The target is a putative phage metallopeptidase domain-containing protein from the Patescibacteria group.

Target sequence: MQKYIKNHKRGRGIVWEVAPDVKKRLSHLVTSLDISWVKPTRVFCLRSFNAKTHAIARIWGLGKIWQGVLQVEAAYIVEVISEKYDKLPEVEKDKVILHEITHIPRNFSGALAPHIRRGPRNFHRKLEVLVAQYFRSLK

Starting binder: DEEELLKRAKRAIKVLEKKVKNKEKFEKYSKKQLKKAEKRAEKPDSDSAILIFILTLSNEFGIKDAFEIKEY

Folding the sequences together gives this model.
């Protein structure tokens, strides 16, 4: 059964679109795993085409400067790279989205959680726990 | 709400324009992208439309510090 979302590319430049499938997946994971500090209504999910990066996904933080400019509260953008993400099996898509969720700090400030700079690999350990919890919930 | 999108877009343009070398090209391109953002806002909420607008302008004009980013 084919599950590709078909989108038309335009030219050679990067294009962003809303990704409702990613939003649904993220919301499901947050609820299923009781990730209480993540406000799904303030996580905007996008898909990009023609991005030249090795990344499968990336997360953007809407920091205090842009919160002021736009007169909005803190938010995050989870972006999937269409050319790398869309072909993944459903389990791998879940892992990618869980990875991005680990960058959202508990204070939900619009800043991004720093990658491991203190003690023993807190970022990877947090990810390992979430992934294990997810797979236990499938059973 | 299209009126709120326009206000946010004008403020975003002023911030981004300061970082752009070719202001005339930026002004023309931003007007084109604003029309696309207005169409986008009819379907999803205006927050997604303004965020896509800012990302698109920033990428086209090489502005790398608009939002904080981490890649996976």
């Amino acid at each position: 059964m084919q599950k590709y979302i078909k989108n038309h590319k335009r030219g050679r430049g990067i294009v962003w679109e809303v990704a409702p499938d990613v939003k649904k997946r993220l919301s499901h994971l947050v609820t299923s795993l009781d990730i209480s500090w993540v406000k799904p209504t303030r996580v905007f999910c996008l898909r990009s085409f023609n991005a030249k990066t090795h990344a499968i996904a990336r997360i953007w933080g809407l920091g205090k400067i842009w919160q002021g400019v736009l007169q909005v509260e803190a938010a995050y953008i989870v972006e999937v790279i269409s050319e790398k993400y869309d072909k993944l099996p459903e389990v791998e898509k879940d892992k990618v989205i869980l990875h991005e969720i680990t960058h959202i700090p508990r204070n939900f400030s619009g800043a991004l959680a720093p990658h491991i700079r203190r003690g023993p690999r807190n970022f990877h350990r947090k990810l390992e726990v979430l992934v294990a919890q997810y797979f236990r919930s499938l059973k | 709400d299209e009126e709120e999108l326009l206000k946010r877009a004008k403020r975003a343009i002023k911030v981004l324009e300061k970082k752009v070398k070719n202001k005339e090209k930026f002004e023309k391109y931003s007007k084109k992208q604003l029309k696309k953002a207005e169409k986008r806002a009819e379907k999803p909420d205006s927050d997604s439309a303004i965020l896509i607008f800012i990302l698109t302008l920033s990428n086209e004009f090489g502005i790398k510090d608009a939002f904080e980013i981490k890649e996976y």

All structures and binding effects here are inferred by computation, not observed in experiments.

## Mutant 1: A12W

Q: What does A12W, a much larger side chain in the binder's first helix, do to the starting design?

A: It is expected to hurt, so the start remains the baseline. Alanine sits against target W66, and tryptophan also reaches target L70. However, binder L16 loses target W66, binder V15 loses target V69, and binder R8 shifts partners. The bulky ring may keep its neighbours from settling against the target.

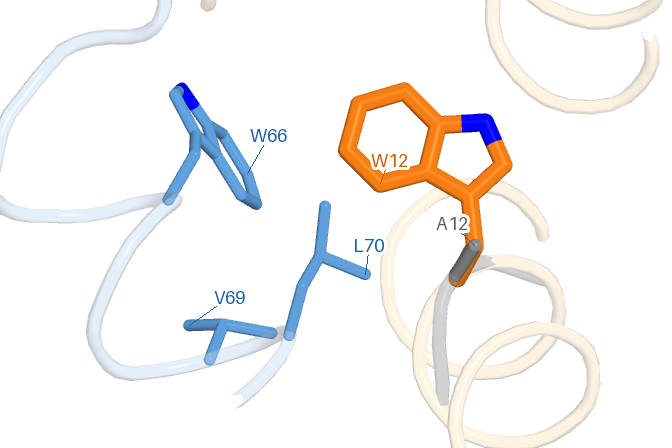
A12W beside target W66, V69 and L70, with the old side chain gray, the new one orange and target residues blue. These views use one predicted model apiece and draw its polar contacts as dashes; the text follows the consensus of the predictions, so the two can differ.

## Mutant 2: A12V

Q: How does A12V, a smaller enlargement at the same position, fare?

A: It scores about level with the baseline and is not kept. Valine meets target W66 as alanine does, and no other contacts change. The site seems to have room for a small branched side chain without rewarding it.

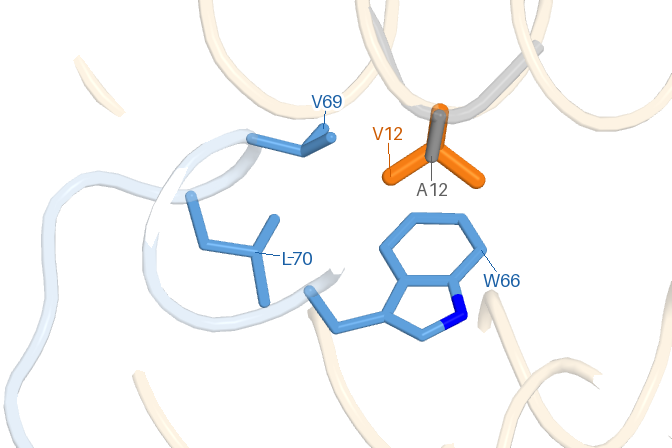
A12V with target W66, V69 and L70.

## Mutant 3: E68Q and K70R

Q: E68Q removes a charge from the loop before the binder's strand, and K70R swaps positive residues within that strand. What follows?

A: Little change is expected, and the baseline stays. Old and new residues make the same contacts: binder position 68 hydrogen-bonds to the backbone of target G61 and L112, while position 70 pairs with the backbone of target I59 and lies against H103 and L112.

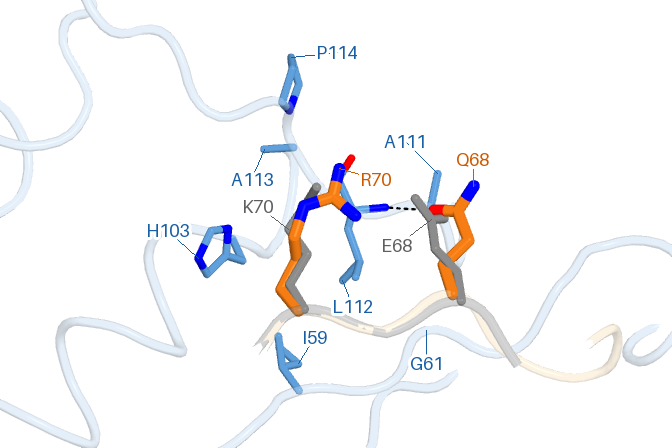
E68Q and K70R near target I59, G61, H103 and L112.

## Mutant 4: I69D

Q: What happens when I69D puts an acid in place of a hydrophobic residue in the binder's strand?

A: The mutant roughly ties with the baseline and is set aside. Isoleucine touches target R58 and W60, whereas aspartate keeps only W60 and forms no salt bridge with the arginine. A large hydrophobic side chain appears dispensable here.

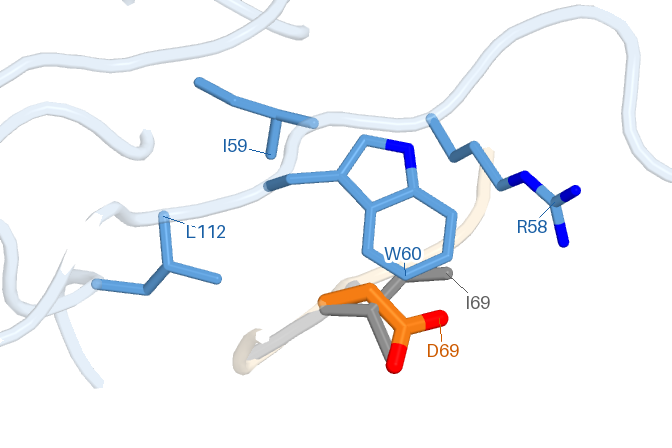
I69D beside target R58 and W60.

## Mutant 5: I52V and L55F

Q: In the binder's third helix, I52V shortens one side chain while L55F enlarges another. How does the pair score?

A: Below the baseline, so neither edit is kept. Binder I52 spans target W16, E17 and L46, but valine only grazes L46. Phenylalanine retains leucine's contacts with target W16 and W60 and adds L46 and I77, while binder L51 loses target I77. Either thinner packing at 52 or crowding at 55 could be responsible.

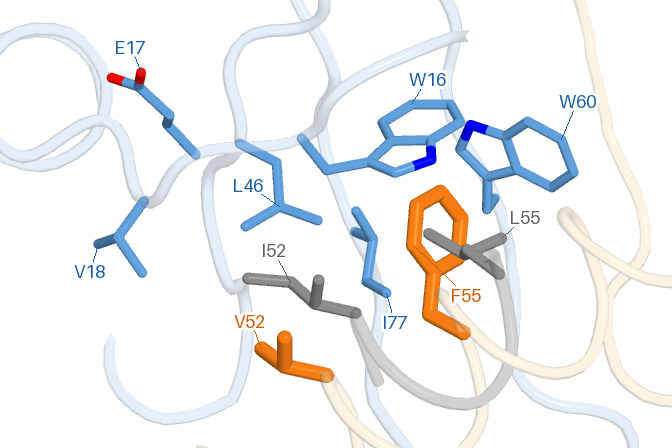
I52V and L55F among target W16, E17, L46, W60 and I77.

## Mutant 6: I52M and F67Y

Q: What comes of pairing I52M in the binder's third helix with F67Y in the following loop?

A: Predicted binding is about the same, and the baseline stands. Methionine preserves isoleucine's contacts and extends to target V18. Tyrosine stays against target W60, L62 and I77 but trades W66 for G61, and binder A66 loses its hydrogen bond to target W66. Gains and losses may offset each other.

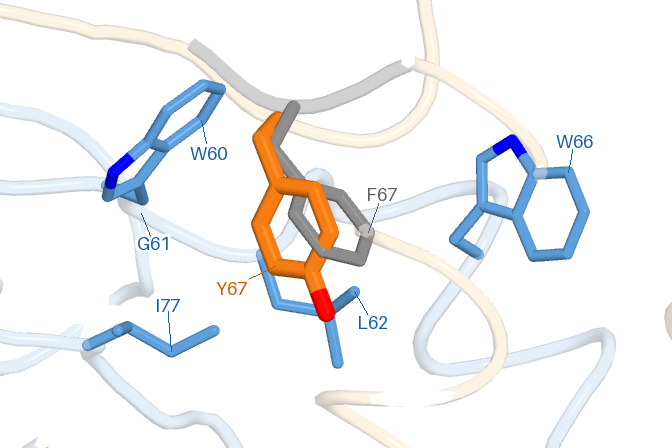
F67Y with target W60, G61, L62, W66 and I77.

## Mutant 7: L55N

Q: L55N places a polar amide in the binder's third helix. What is the effect?

A: This edit is expected to hurt and is dropped. Asparagine still touches target W16 and W60, but nearby binder I52 loses target W16 and E17. An amide is costly to shield from water without hydrogen-bond partners, so it probably suits these tryptophans less well than leucine does.

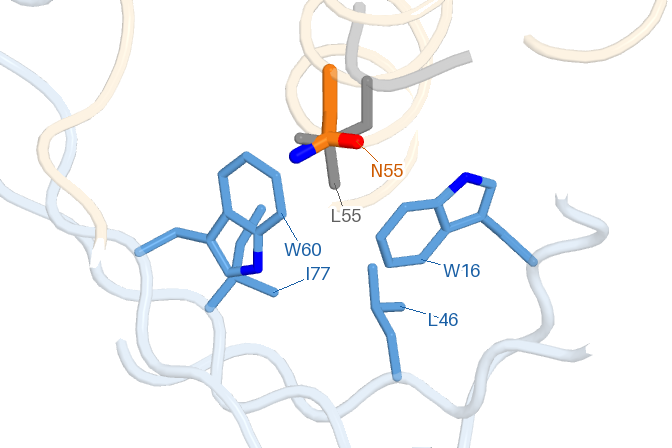
L55N beside target W16, L46, W60 and I77.

## Mutant 8: E68M and K70V

Q: What if E68M in the binder's loop and K70V in its strand replace two charged residues with hydrophobic ones?

A: The result is about even, leaving the baseline in place. Methionine gives up glutamate's hydrogen bond to the backbone of target L112 but still rests against that residue. Valine, like lysine, meets target H103 and L112. Backbone pairing with target G61 and I59 survives, and may matter more than either charge.

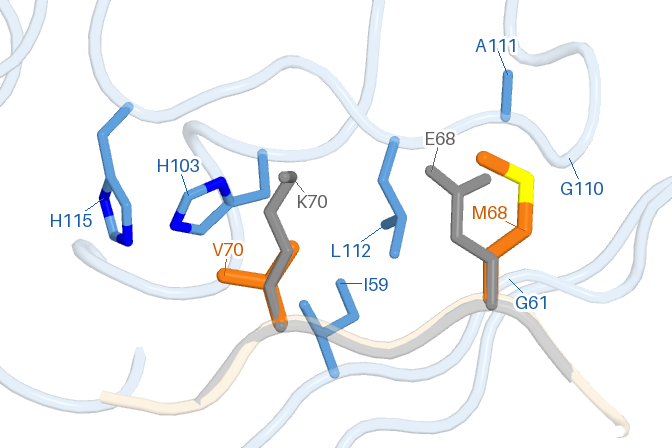
E68M and K70V near target I59, G61, H103 and L112.

## Mutant 9: I50N

Q: How does the binder's third helix take the polar edit I50N?

A: It is expected neither to help nor to hurt, and is not adopted. Isoleucine only brushes target L70, and asparagine has no lasting contact with the target. Some contacts shift elsewhere, but this position apparently has little direct packing to lose.

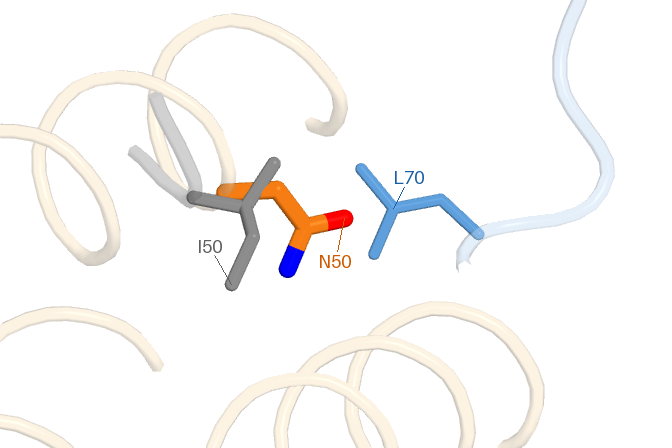
I50N with target L70.

## Mutant 10: I50L

Q: I50L keeps the same position hydrophobic but moves the side chain's branch point. Where does it score?

A: Above the baseline, and I50L is carried forward. Leucine, like isoleucine, only skims target L70. Elsewhere, binder R8 gains contacts with target Q71 and V72, and binder A66 hydrogen-bonds to target G63 instead of W66. Much of this also happens with the neutral I50N, so the contacts do not explain the gain.

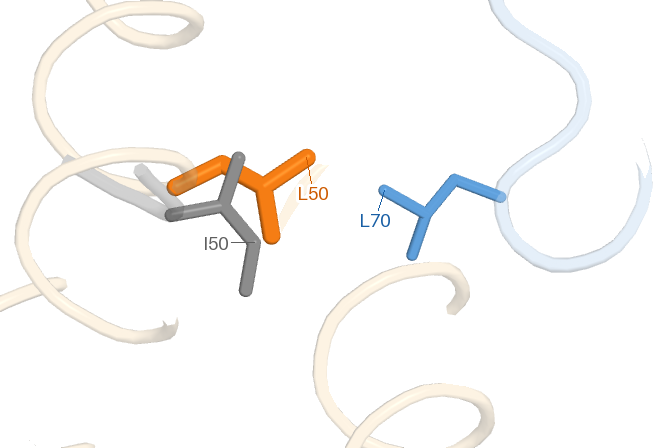
I50L with target L70.

## Mutant 11: F67D

Q: With I50L in the baseline, what does F67D do in the binder's loop?

A: It scores below the baseline and is discarded. Phenylalanine nestles against target W60, G61, L62 and I77, while aspartate hardly reaches W60 and G61. The backbone bonds from binder A66 and E68 to target G63 and G61 disappear, as does the salt bridge from binder D47 to target R42. A short, charged side chain probably cannot anchor the loop on this hydrophobic patch.

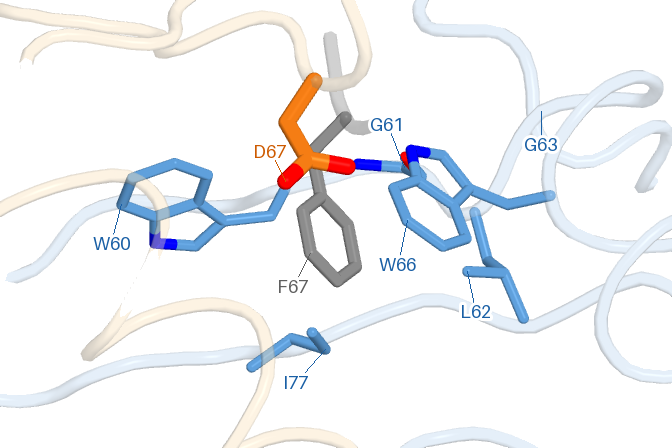
F67D among target W60, G61, L62, G63 and I77.

## Mutant 12: N59T and K70G

Q: How do N59T in the binder's third helix and K70G in its strand fare together?

A: The pair is expected to hurt, so the baseline holds. Threonine touches target I14 and W60, where asparagine touches W16. Glycine keeps the backbone bond to target I59 but loses lysine's contacts with H103 and L112. Lost packing and a floppier strand are plausible causes, though N59T may also contribute.

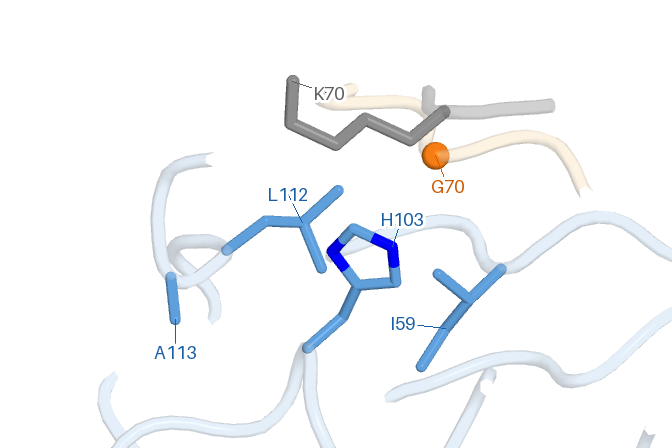
K70G near target I59, H103 and L112.

## Mutant 13: F67L and I69V

Q: F67L in the binder's loop and I69V in its strand both trim hydrophobic side chains. What is the outcome?

A: Together they are expected to help, and both join I50L in the baseline. Leucine keeps target W60 and L62, gives up G61 and I77, and gains W66. Valine meets target R58 and W60 just as isoleucine does. Binder A66 regains its hydrogen bond to target W66, and binder L50 settles against target L70. The smaller residues may let the loop sit more comfortably, but neither edit can be credited alone.

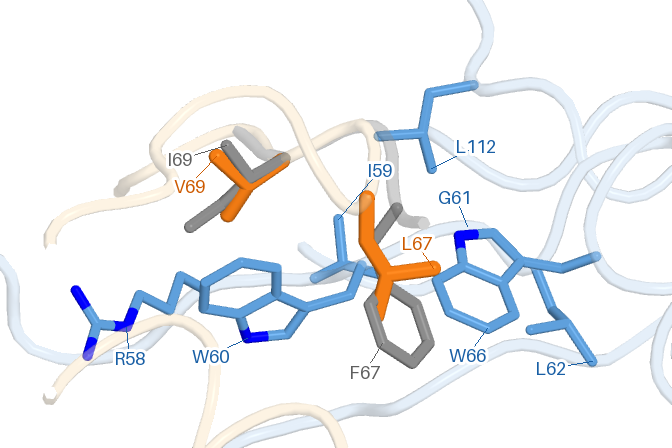
F67L and I69V with target R58, W60, L62 and W66.

## Mutant 14: L55M

Q: What does L55M, a longer and more flexible hydrophobic residue in the binder's third helix, bring?

A: The mutant scores below the baseline, and leucine stays. Methionine keeps target W16 and W60 and adds L46 and I77, while binder E68 loses its hydrogen bond to target L112. The contacts give no clear explanation, though leucine's compact, branched shape may simply fit better. Touching more residues does not guarantee stronger predicted binding.

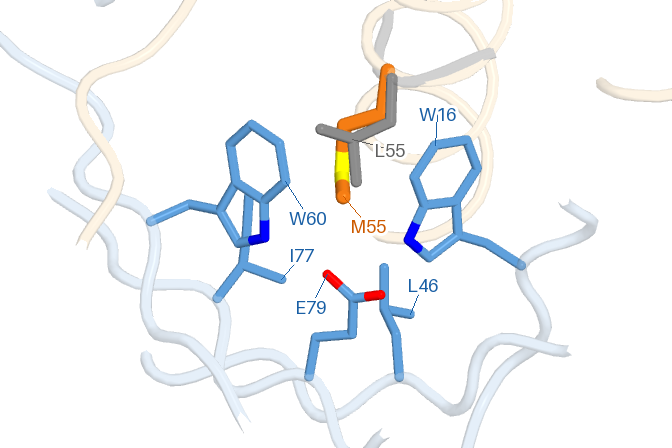
L55M beside target W16, L46, W60 and I77.

## Mutant 15: P44Y

Q: What happens when P44Y exchanges proline for tyrosine in the binder's second helix?

A: The edit is expected to help and enters the baseline. Both residues touch target V18, but binder R40 now also meets V18 and forms a salt bridge with target E17. Binder R11 regains target Q71 as well. Proline restricts the backbone and lacks an amide hydrogen, so replacing it may let the helix present R40 more favorably.

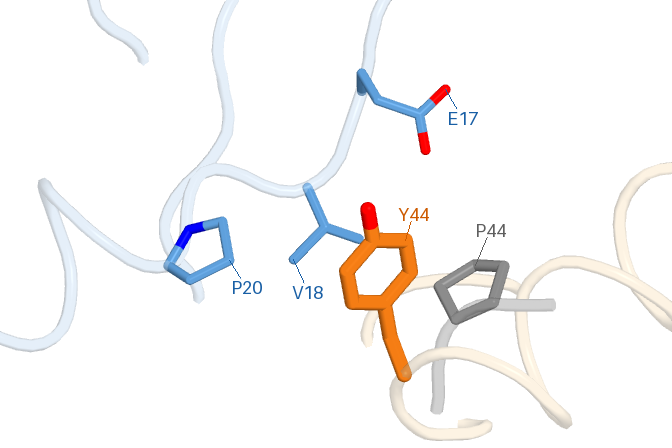
P44Y near target E17, V18 and P20.

## Mutant 16: A66M

Q: A66M lengthens a side chain in the binder's loop. How does it compare with the baseline?

A: It scores about the same and is not kept. Methionine preserves alanine's backbone hydrogen bond to target W66 and also leans against that residue, while binder V15 loses touch with it. One contact may simply substitute for the other.

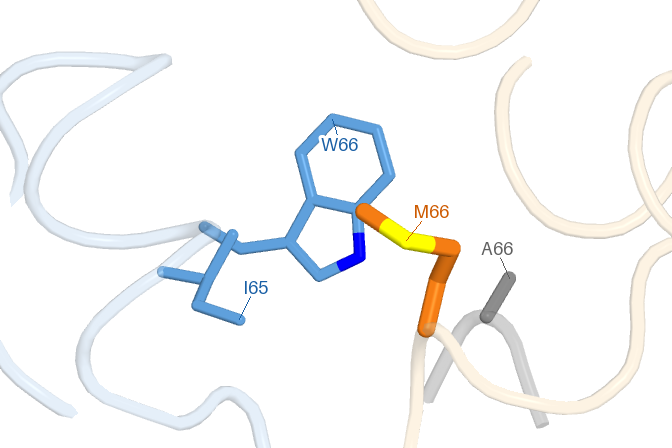
A66M beside target I65 and W66.

## What the target wants

The best design carries P44Y, I50L, F67L and I69V. It scores far above the start, and its interface is predicted with confidence.

Final binder: DEEELLKRAKRAIKVLEKKVKNKEKFEKYSKKQLKKAEKRAEKYDSDSALLIFILTLSNEFGIKDALEVKEY

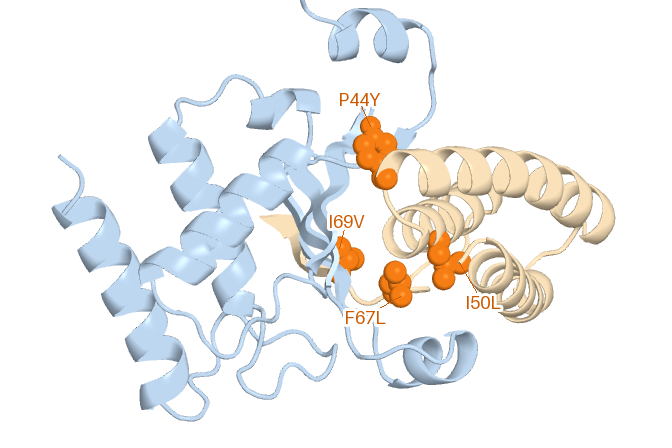
The final complex, with the target pale blue, the binder pale orange and side chains that differ from the start as orange spheres.

The predictions favor hydrophobic cover for target W16, W60 and W66. On the binder, that means a small residue at 12, isoleucine or perhaps methionine at 52, leucine at 55, and a sizeable hydrophobic residue at 67, best as leucine paired with valine at 69. Leucine is also preferred at 50, as is tyrosine at 44, which comes with a salt bridge from binder R40 to target E17.

They also favor keeping the backbone pairing of binder positions 68, 70 and 72 with target G61, I59, and I56 and A57, respectively. Binder positions 68 to 70 accept varied side chains, although 70 seems to need one that reaches target H103 and L112. In the best model, binder D47 and E71 retain salt bridges to target R42 and R58.

The predictions disfavor tryptophan at binder position 12, asparagine or methionine at 55, and aspartate at 67, along with the pairs I52V with L55F and N59T with K70G.